Mutations at the interface of a nanobody with an acylphosphatase

The site on this acylphosphatase from Spirochaetota poses a problem of mixed chemistry. Its helices, strands and loops place acidic, basic and amide groups right beside aliphatic and aromatic ones. A binder has to cover the nonpolar surface while finding partners for any polar groups that it takes out of water.

Target sequence: MISRLYNFRGYVQNVGFRSFVRNIVTQYGITGWVQNMSDGSVSALFEGEKSNIDNAIAKIVNGNGIVEVTDFVVVEEKYLQQRCFKSFFIKF

Starting binder, a nanobody (VHH) of 118 residues: QVQLVESGGGLVQAGGSLRLSCAASGSTSSIRAMGWYRQAPGKQRDFLAVINYRGLTHYADSVKGRFTISRDNAKNTAYLQMNSLKVEDTAVYYCAAIPGASPGDLYWGQGTQVTVSS

Structure prediction before any mutation:
């Protein structure tokens, strides 16, 4: 199991992106958080199996016609023995 | 509706290369992202790569550096260039298209067999 920190850019603030991310990642058993950043980007920490995180990213970068990811990076990745978070939540 | 047809599979020696194609037809204006998955006998269908309509890509670690996804939006076609093939890459390879508006089932092709021999 891994922890992966993403930073997403594009039309990702004030367009429902954090809820969009939460709805997708919970289908894949991913825990962690998603947060708007002051520079207009969105950061998200995903805990789960690599394959589940990859599948979630595929749907996230697809967008939904309003949400649009134009770029993203993996800021950090670590191996986890066990989860640090019980759920996936929107961090303010 | 969207139909997806994969081509380019076959038998190849370890260390070799193949290029898979996936042509989309039908109501293709709803397609934003396209991807490649594979399924070995007795295993789950595993994610390999995705590309969105702007060319943004994501890869599974197991294929990063060996496989390259690309697309031609004018032809509604995605490609998977597979280099340095290994016996463990033997699987049925599936193209996927992700519809734009809502979470839902992906569109899947019928699959194309890739067999890597030692």
């Amino acid at each position: 199991m891994i922890s992966r920190l993403y930073n997403f850019r594009g039309y990702v603030q004030n367009v429902g992106f954090r809820s969009f991310v939460r709805n997708i990642v919970t289908q894949y058993g991913i825990t962690g958080w998603v947060q708007n950043m002051s520079d207009g980007s969105v950061s998200a920490l995903f805990e789960g199996e690599k394959s589940n995180i990859d599948n979630a990213i595929a749907k996230i970068v697809n967008g939904n016609g309003i949400v649009e990811v134009t770029d993203f990076v993996v800021v950090e990745e670590k191996y986890l023995q066990q989860r640090c978070f019980k759920s996936f939540f929107i961090k303010f | 509706q969207v139909q997806l047809v994969e081509s380019g599979g076959g038998l190849v020696q370890a260390g070799g290369s193949l290029r898979l194609s996936c042509a989309a037809s039908g109501s293709t204006s709803s397609i934003r992202a396209m991807g490649w998955y594979r399924q070995a006998p007795g295993k789950q269908r595993d994610f390999l790569a995705v590309i969105n309509y702007r060319g943004l890509t994501h890869y599974a670690d197991s294929v990063k550096g060996r496989f390259t996804i690309s697309r031609d939006n004018a032809k509604n076609t995605a490609y998977l260039q597979m280099n340095s093939l290994k016996v463990e890459d033997t699987a049925v390879y599936y193209c996927a298209a992700i519809p734009g508006a809502s979470p839902g089932d992906l569109y899947w092709g019928q699959g194309t067999q890739v067999t890597v021999s030692s």

All structures and binding effects described here were predicted by computation, and none was measured. Residues are numbered sequentially along each chain, not by an antibody convention. A script chose the mutations, and each variant was compared with the baseline, the best design up to that point.

In the starting model, the binder's CDR1 and CDR3 loops met target Asn62, while CDR2 stretched from target Asp54 across Val61 and Phe72 to Glu68. Framework residues added contacts along the helix that carries target Lys50, Asp54 and Asn55.

His58Gly removed a CDR2 side chain that hydrogen-bonded to target Asp54 and lay against Asp54, Ile57 and Phe72. The mutation was predicted to weaken binding greatly, and the variant could not be placed reliably on the target. Glycine probably left this patch uncovered, and it may also have loosened the binder's backbone.

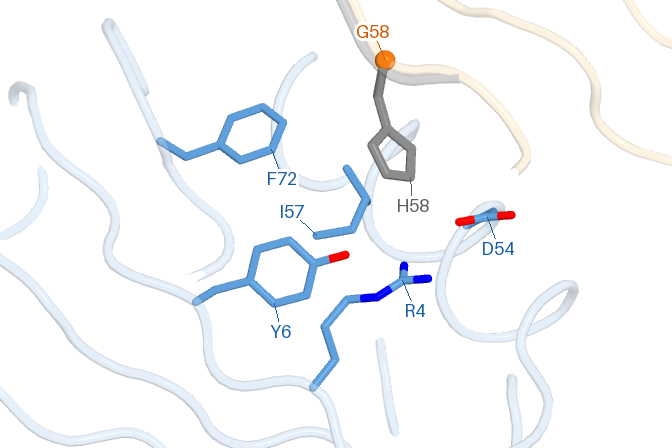
His58Gly laid onto the baseline pose near target Asp54, Ile57 and Phe72, with the old side chain gray, the new one orange and target residues blue. Dashes in these pictures mark polar contacts in a single prediction; the discussion ignores those that don't recur across predictions.

Pro99Asp changed a CDR3 residue whose backbone formed a hydrogen bond with target Asn62. The modelled interaction got weaker. Asp99 only grazed Asn62, and binder Tyr53 lost its bond to target Glu68, although binder Ile98 gained contact with target Lys59. The new carboxylate apparently found no partner to make up for the lost bonds.

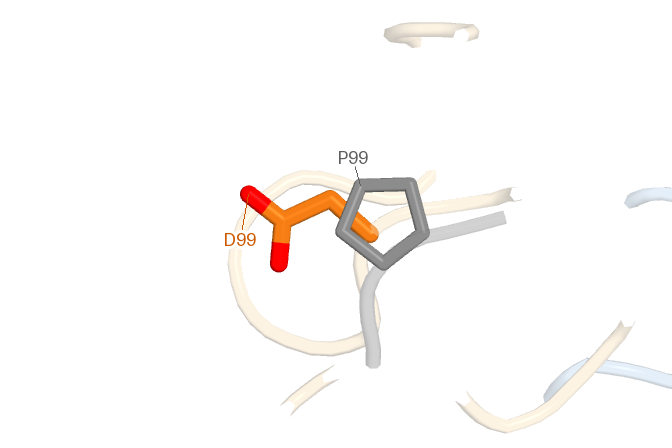
Pro99Asp, with no target residue close enough to be drawn.

Gly100Gln added a side chain where CDR3 lightly brushed target Asn62 and Gly63. This variant was inferior by the score and had no dependable binding geometry. The loop may need the small size or backbone freedom of glycine here.

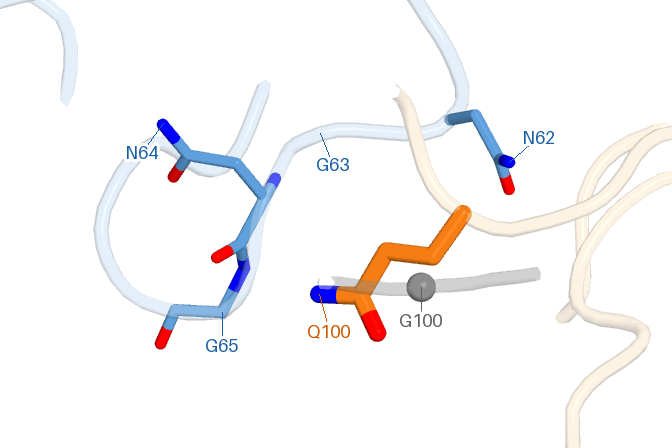
Gly100Gln beside target Asn62, Gly63, Asn64 and Gly65.

Val50Ile enlarged a CDR2 residue that rested on target Ala58. It was expected to reduce affinity sharply, and the model gave no trustworthy complex. Because alanine lets a partner come very close to the helix, even one extra carbon may have been too much for the space.

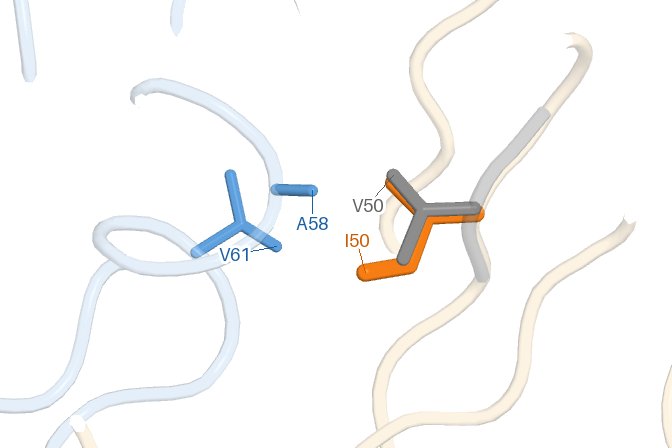
Val50Ile facing target Ala58 and Val61.

Leu106Asn exchanged a CDR3 leucine, in marginal contact with target Lys59, for an amide of similar size. The change was predicted to boost binding greatly, and it became the baseline. Asn106 hydrogen-bonded to Lys59, as did the backbone of binder Gly100. Binder Ile98 now lay against Lys59 and binder Ala101 against target Ile24, while binder Phe47 and Ile98 left target Ala58. An amide oxygen can accept a hydrogen bond from lysine, which leucine cannot do, and this probably helped CDR3 settle around Lys59.

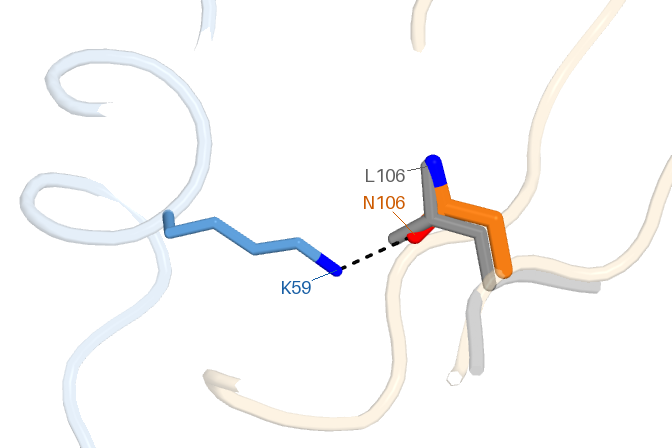
Leu106Asn next to target Lys59.

Tyr53Trp replaced a CDR2 tyrosine that hydrogen-bonded to target Glu68. The modelled interaction got stronger, and the tryptophan was carried forward along with Asn106. Trp53 made only faint contact with Glu68, while binder Val50 gained contact with target Val61. The tyrosine's bond was evidently dispensable. A small shift of CDR2 may have helped, but the tryptophan's own contacts did not explain the gain.

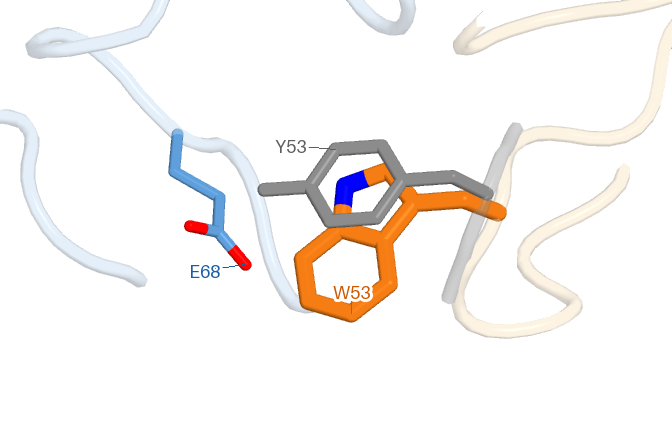
Tyr53Trp next to target Glu68.

Pro103Leu altered a CDR3 proline that nestled against Gln27 and Tyr28 on a neighbouring target helix. A large drop in affinity was predicted. Leu103 kept just a slight touch on Gln27, and the binder lost the contacts of Val50 with target Val61, Gly100 with target Lys59 and Ala101 with target Ile24. A backbone bond from binder Pro99 to target Asn62 returned. Such scattered changes suggested that the loop had shifted.

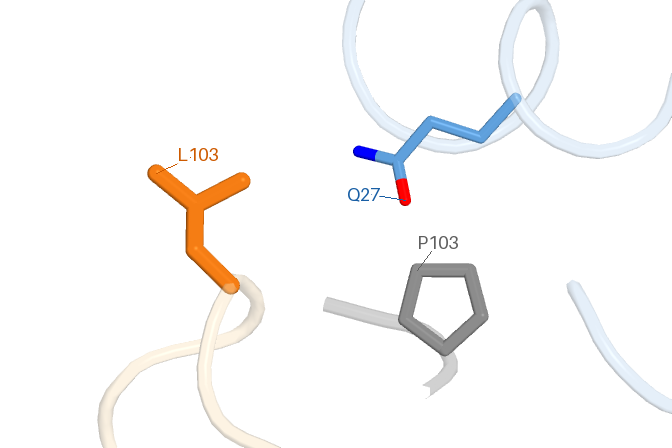
Pro103Leu near target Gln27, with the old binder laid onto the new pose.

Arg32Asn shortened a CDR1 side chain that hydrogen-bonded to the backbone of target Asn62. It was predicted to diminish binding, even though Asn32 kept that bond and also lay against Asn62. The contacts offered no clear explanation. Arginine's reach or its positive charge may have mattered, with target Glu68 nearby.

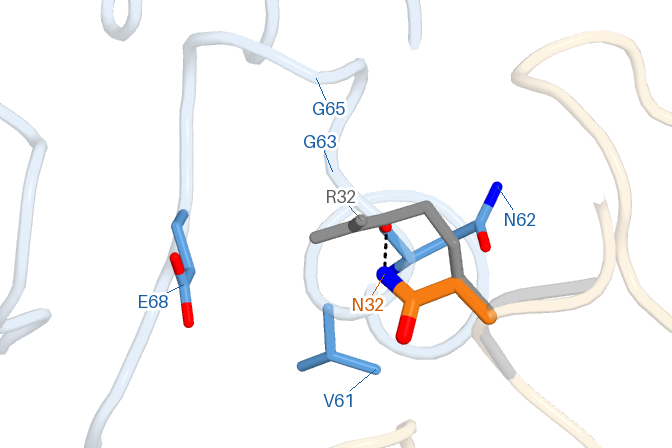
Arg32Asn among target Val61, Asn62, Gly63, Gly65 and Glu68.

Pro103Arg put a long, charged side chain in place of the binder proline that met target Gln27 and Tyr28. The variant was far inferior by the score, and its placement on the target was uncertain. Arginine may have fitted this spot poorly or been repelled by nearby target Lys59.

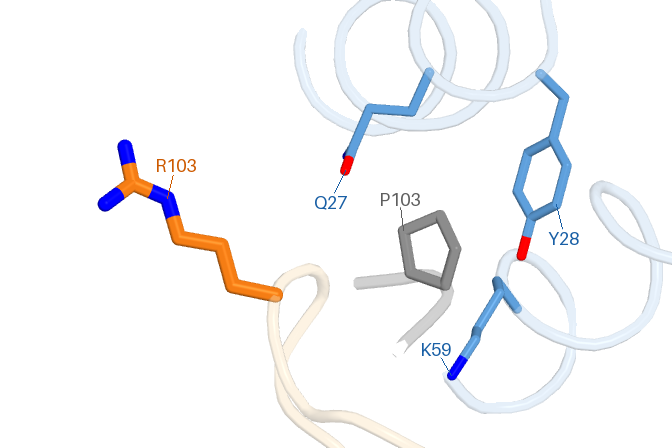
Pro103Arg laid onto the baseline pose near target Gln27, Tyr28 and Lys59.

Asn106Ser swapped the binder amide that hydrogen-bonded to target Lys59 for a hydroxyl. This was expected to reduce affinity severely, and no reliable complex emerged. Serine can also accept hydrogen bonds, but its shorter side chain probably could not reach the lysine from the same position.

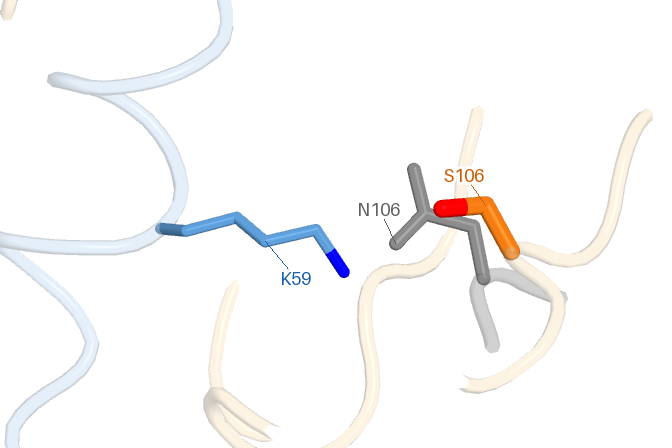
Asn106Ser next to target Lys59.

Pro103Val set a compact, branched residue where the binder proline lay against target Gln27 and Tyr28. The modelled interaction got much weaker. Val103 held no consistent contact with the target. Binder Val50, His58 and Ile98 lost their packing against target Val61, Asp54 and Asn62, respectively, while the Pro99 backbone bond to Asn62 reappeared. Resembling proline in size and nonpolar character was evidently not enough.

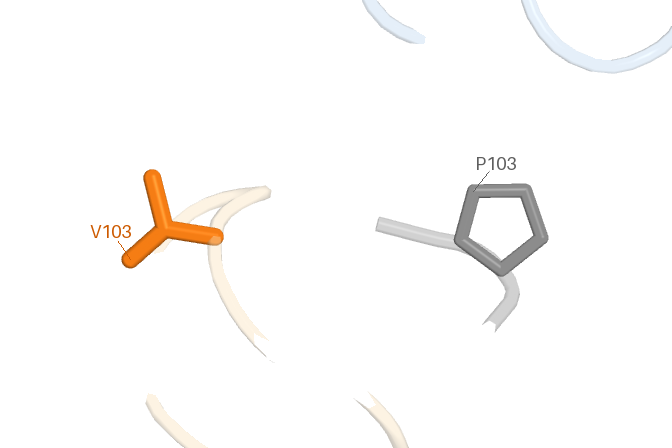
Pro103Val with the old binder laid onto the new pose and no target residue close enough to be drawn.

Gly100Ser added a small side chain to the binder glycine, whose backbone now bonded to target Lys59. It was predicted to weaken binding substantially. Ser100 gave up that bond and merely skimmed target Asn62, and the other contacts changed just as they had with Pro103Val. Since both glutamine and serine fared poorly, the loop probably adopted a shape here that suits a residue with no side chain.

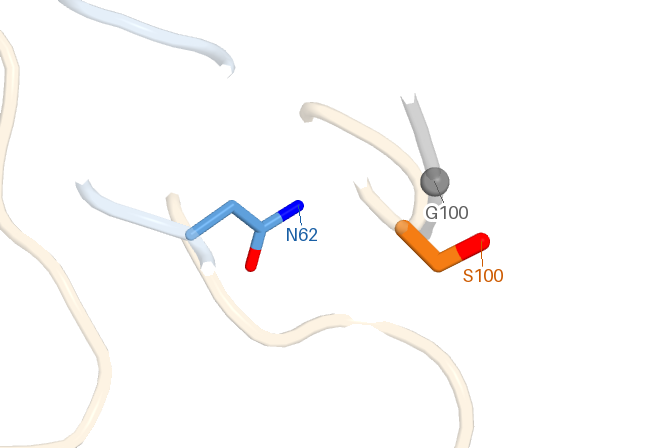
Gly100Ser near target Asn62.

Asn52Leu changed a CDR2 residue that lay against target Val61 and hydrogen-bonded to its backbone. The expected loss of affinity was large, and the model did not settle on a credible arrangement. Leucine is close to asparagine in size but has no side-chain hydrogen-bond donor, so it probably left the target backbone covered and without a partner.

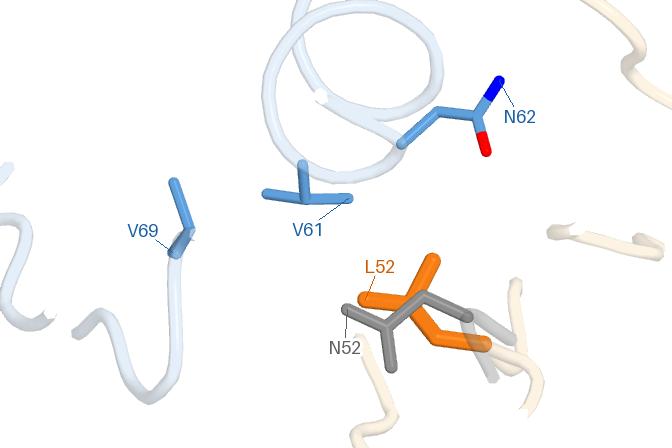
Asn52Leu beside target Val61, Asn62 and Val69.

Asn106Gly deleted the binder side chain that hydrogen-bonded to target Lys59. By the score, the result was far inferior. Gly106 had no lasting contact with the target, the Gly100 backbone bond moved from Lys59 to target Asn62, and binder Asp105 lost a salt bridge with Lys59. Alongside the results for leucine and serine, this suggested that asparagine organized several CDR3 contacts around the lysine.

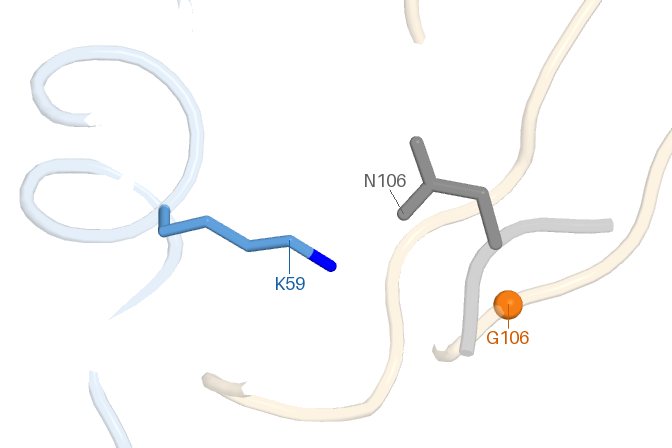
Asn106Gly near target Lys59.

Pro99Ile replaced a CDR3 proline that, in this baseline, made only a glancing contact with target Asn62. The mutation was predicted to strengthen binding and joined Trp53 and Asn106 in the baseline. The Ile99 backbone bonded to target Lys59, and binder Ser102 bonded to target Gln27. In exchange, binder Gly100 and Asp105 lost their links to Lys59, and binder Ala101 left target Ile24. The benefit probably came from a reshaped loop. Removing proline may not be sufficient, because aspartate had fared worse here, although on an earlier baseline.

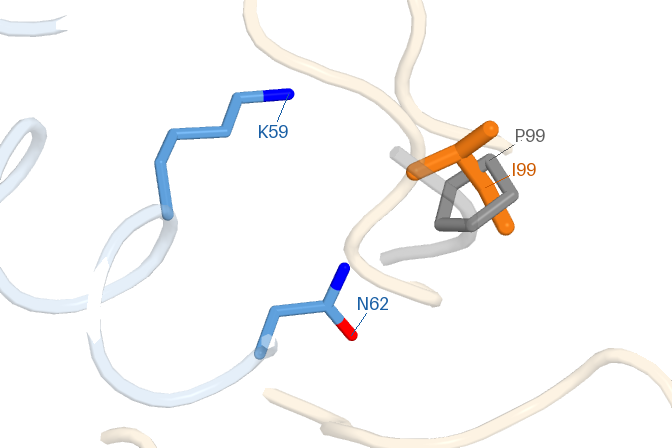
Pro99Ile near target Lys59 and Asn62.

His58Asn put an amide in place of the binder histidine that bonded to target Asp54 and covered Ile57 and Phe72. Predicted binding was essentially unchanged, and the baseline kept histidine. Asn58 lost Asp54 but still lay against Ile57 and Phe72, while binder Asp61 gained a salt bridge with target Arg4. Set against the glycine result, this suggested that covering the nonpolar patch mattered more than the bond to Asp54, though the new salt bridge may have compensated.

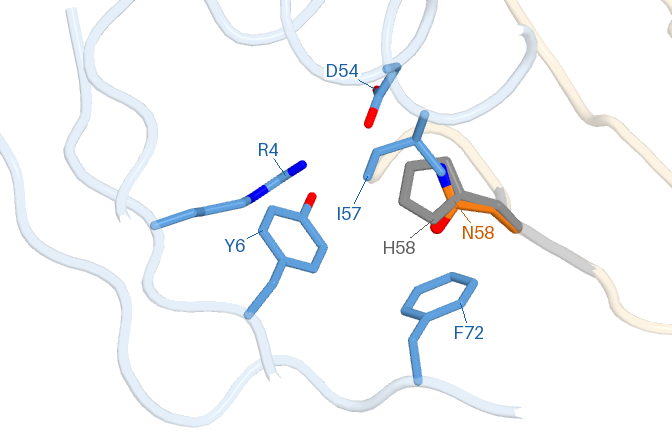
His58Asn among target Arg4, Tyr6, Asp54, Ile57 and Phe72.

Pro103Ile introduced isoleucine where the binder proline rested against target Gln27 and Tyr28. The modelled interaction stayed about as strong, so proline was retained. Ile103 kept both contacts and added a backbone bond to Gln27. Binder Ala101 gained contacts with target Ile24 and Gln27, and the backbone bond to target Lys59 passed from binder Ile99 to Gly100. Binder Arg32 and Ile98 each lost a contact with target Asn62. Only the residues at position 103 that held both Gln27 and Tyr28 had done well. Why isoleucine managed this when leucine and valine did not was unclear, and the intervening Pro99Ile mutation may have contributed.

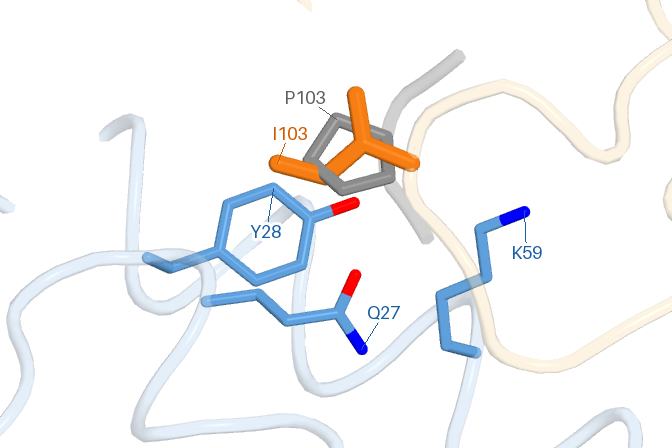
Pro103Ile near target Gln27, Tyr28 and Lys59.

Leu56Asn made a polar residue of the CDR2 leucine that spanned target Val61, Val69, Asp71 and Phe72. It was expected to reduce affinity. Of those four, Asn56 kept only Phe72, and it added a bond to the backbone of target Thr70. Binder Asn52 gained contacts with target Val61 and Val69, and binder His58 with target Tyr6, but binder Arg54 no longer lay against target Glu68. The new hydrogen bonds apparently did not repay the loss of leucine's broad nonpolar contact.

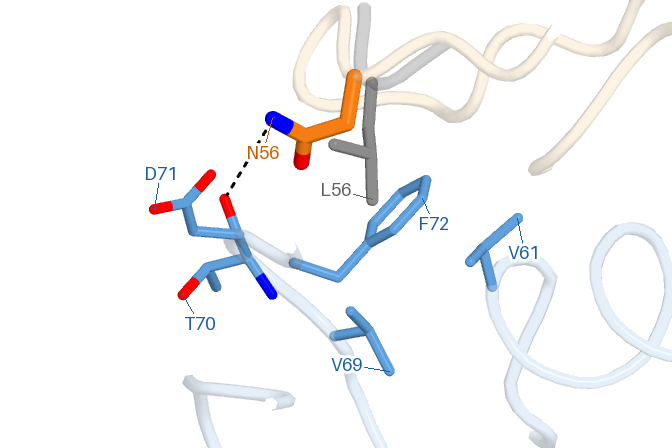
Leu56Asn among target Val61, Val69, Thr70, Asp71 and Phe72.

The best design overall was Tyr53Trp + Pro99Ile + Leu106Asn. It was far superior to the start by the score, and its interface was modelled with confidence.

Final sequence: QVQLVESGGGLVQAGGSLRLSCAASGSTSSIRAMGWYRQAPGKQRDFLAVINWRGLTHYADSVKGRFTISRDNAKNTAYLQMNSLKVEDTAVYYCAAIIGASPGDNYWGQGTQVTVSS

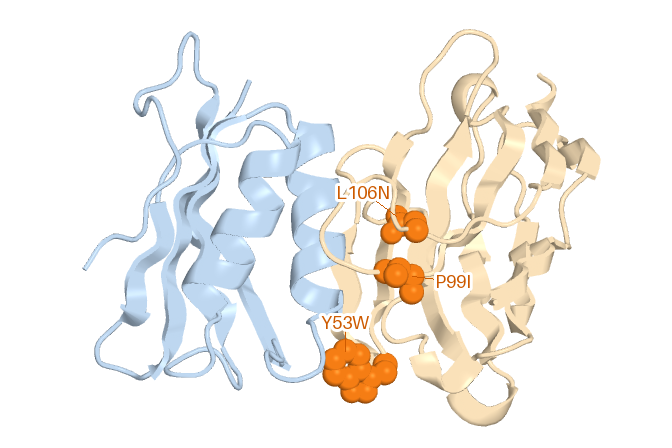
The whole final complex, with the target pale blue, the binder pale orange and the side chains that differ from the start shown as orange spheres.

The predictions favored a binder that surrounded target Lys59 with hydrogen-bond partners. Asparagine at binder position 106 gave the largest gain, and the backbones of Ile99 and Ser102 also bonded to that lysine in the final model. The rest of CDR3 did best with glycine at 100, isoleucine at 99, and a residue at 103 that held both target Gln27 and Tyr28, either proline or, alongside Ile99, isoleucine.

Around target Ala58, Val61 and Phe72, the predictions favored closely fitted CDR2 side chains: valine at 50, leucine at 56, and histidine or asparagine at 58. Target backbone groups were best served by hydrogen-bond donors, with binder Asn52 at Val61 and binder Arg32 at Asn62 and Gly63. Tryptophan was preferred to tyrosine at 53, where it finally lay against target Glu68. The salt bridges from binder Arg54 to target Glu68 and from binder Asp61 to target Lys50 were present at both start and finish, as was the bond from binder Tyr37 to target Asn55, but none was tested by mutation.

The changes to avoid, according to the predictions, were extra bulk at binder positions 50 and 100, shorter side chains at 32 and 106, glycine at 58, aspartate at 99, and leucine, valine or arginine at 103. Exchanges between leucine and asparagine depended on the surface opposite: the amide was favored facing Lys59 or the Val61 backbone, and leucine was favored over the nonpolar patch of Val61, Val69 and Phe72.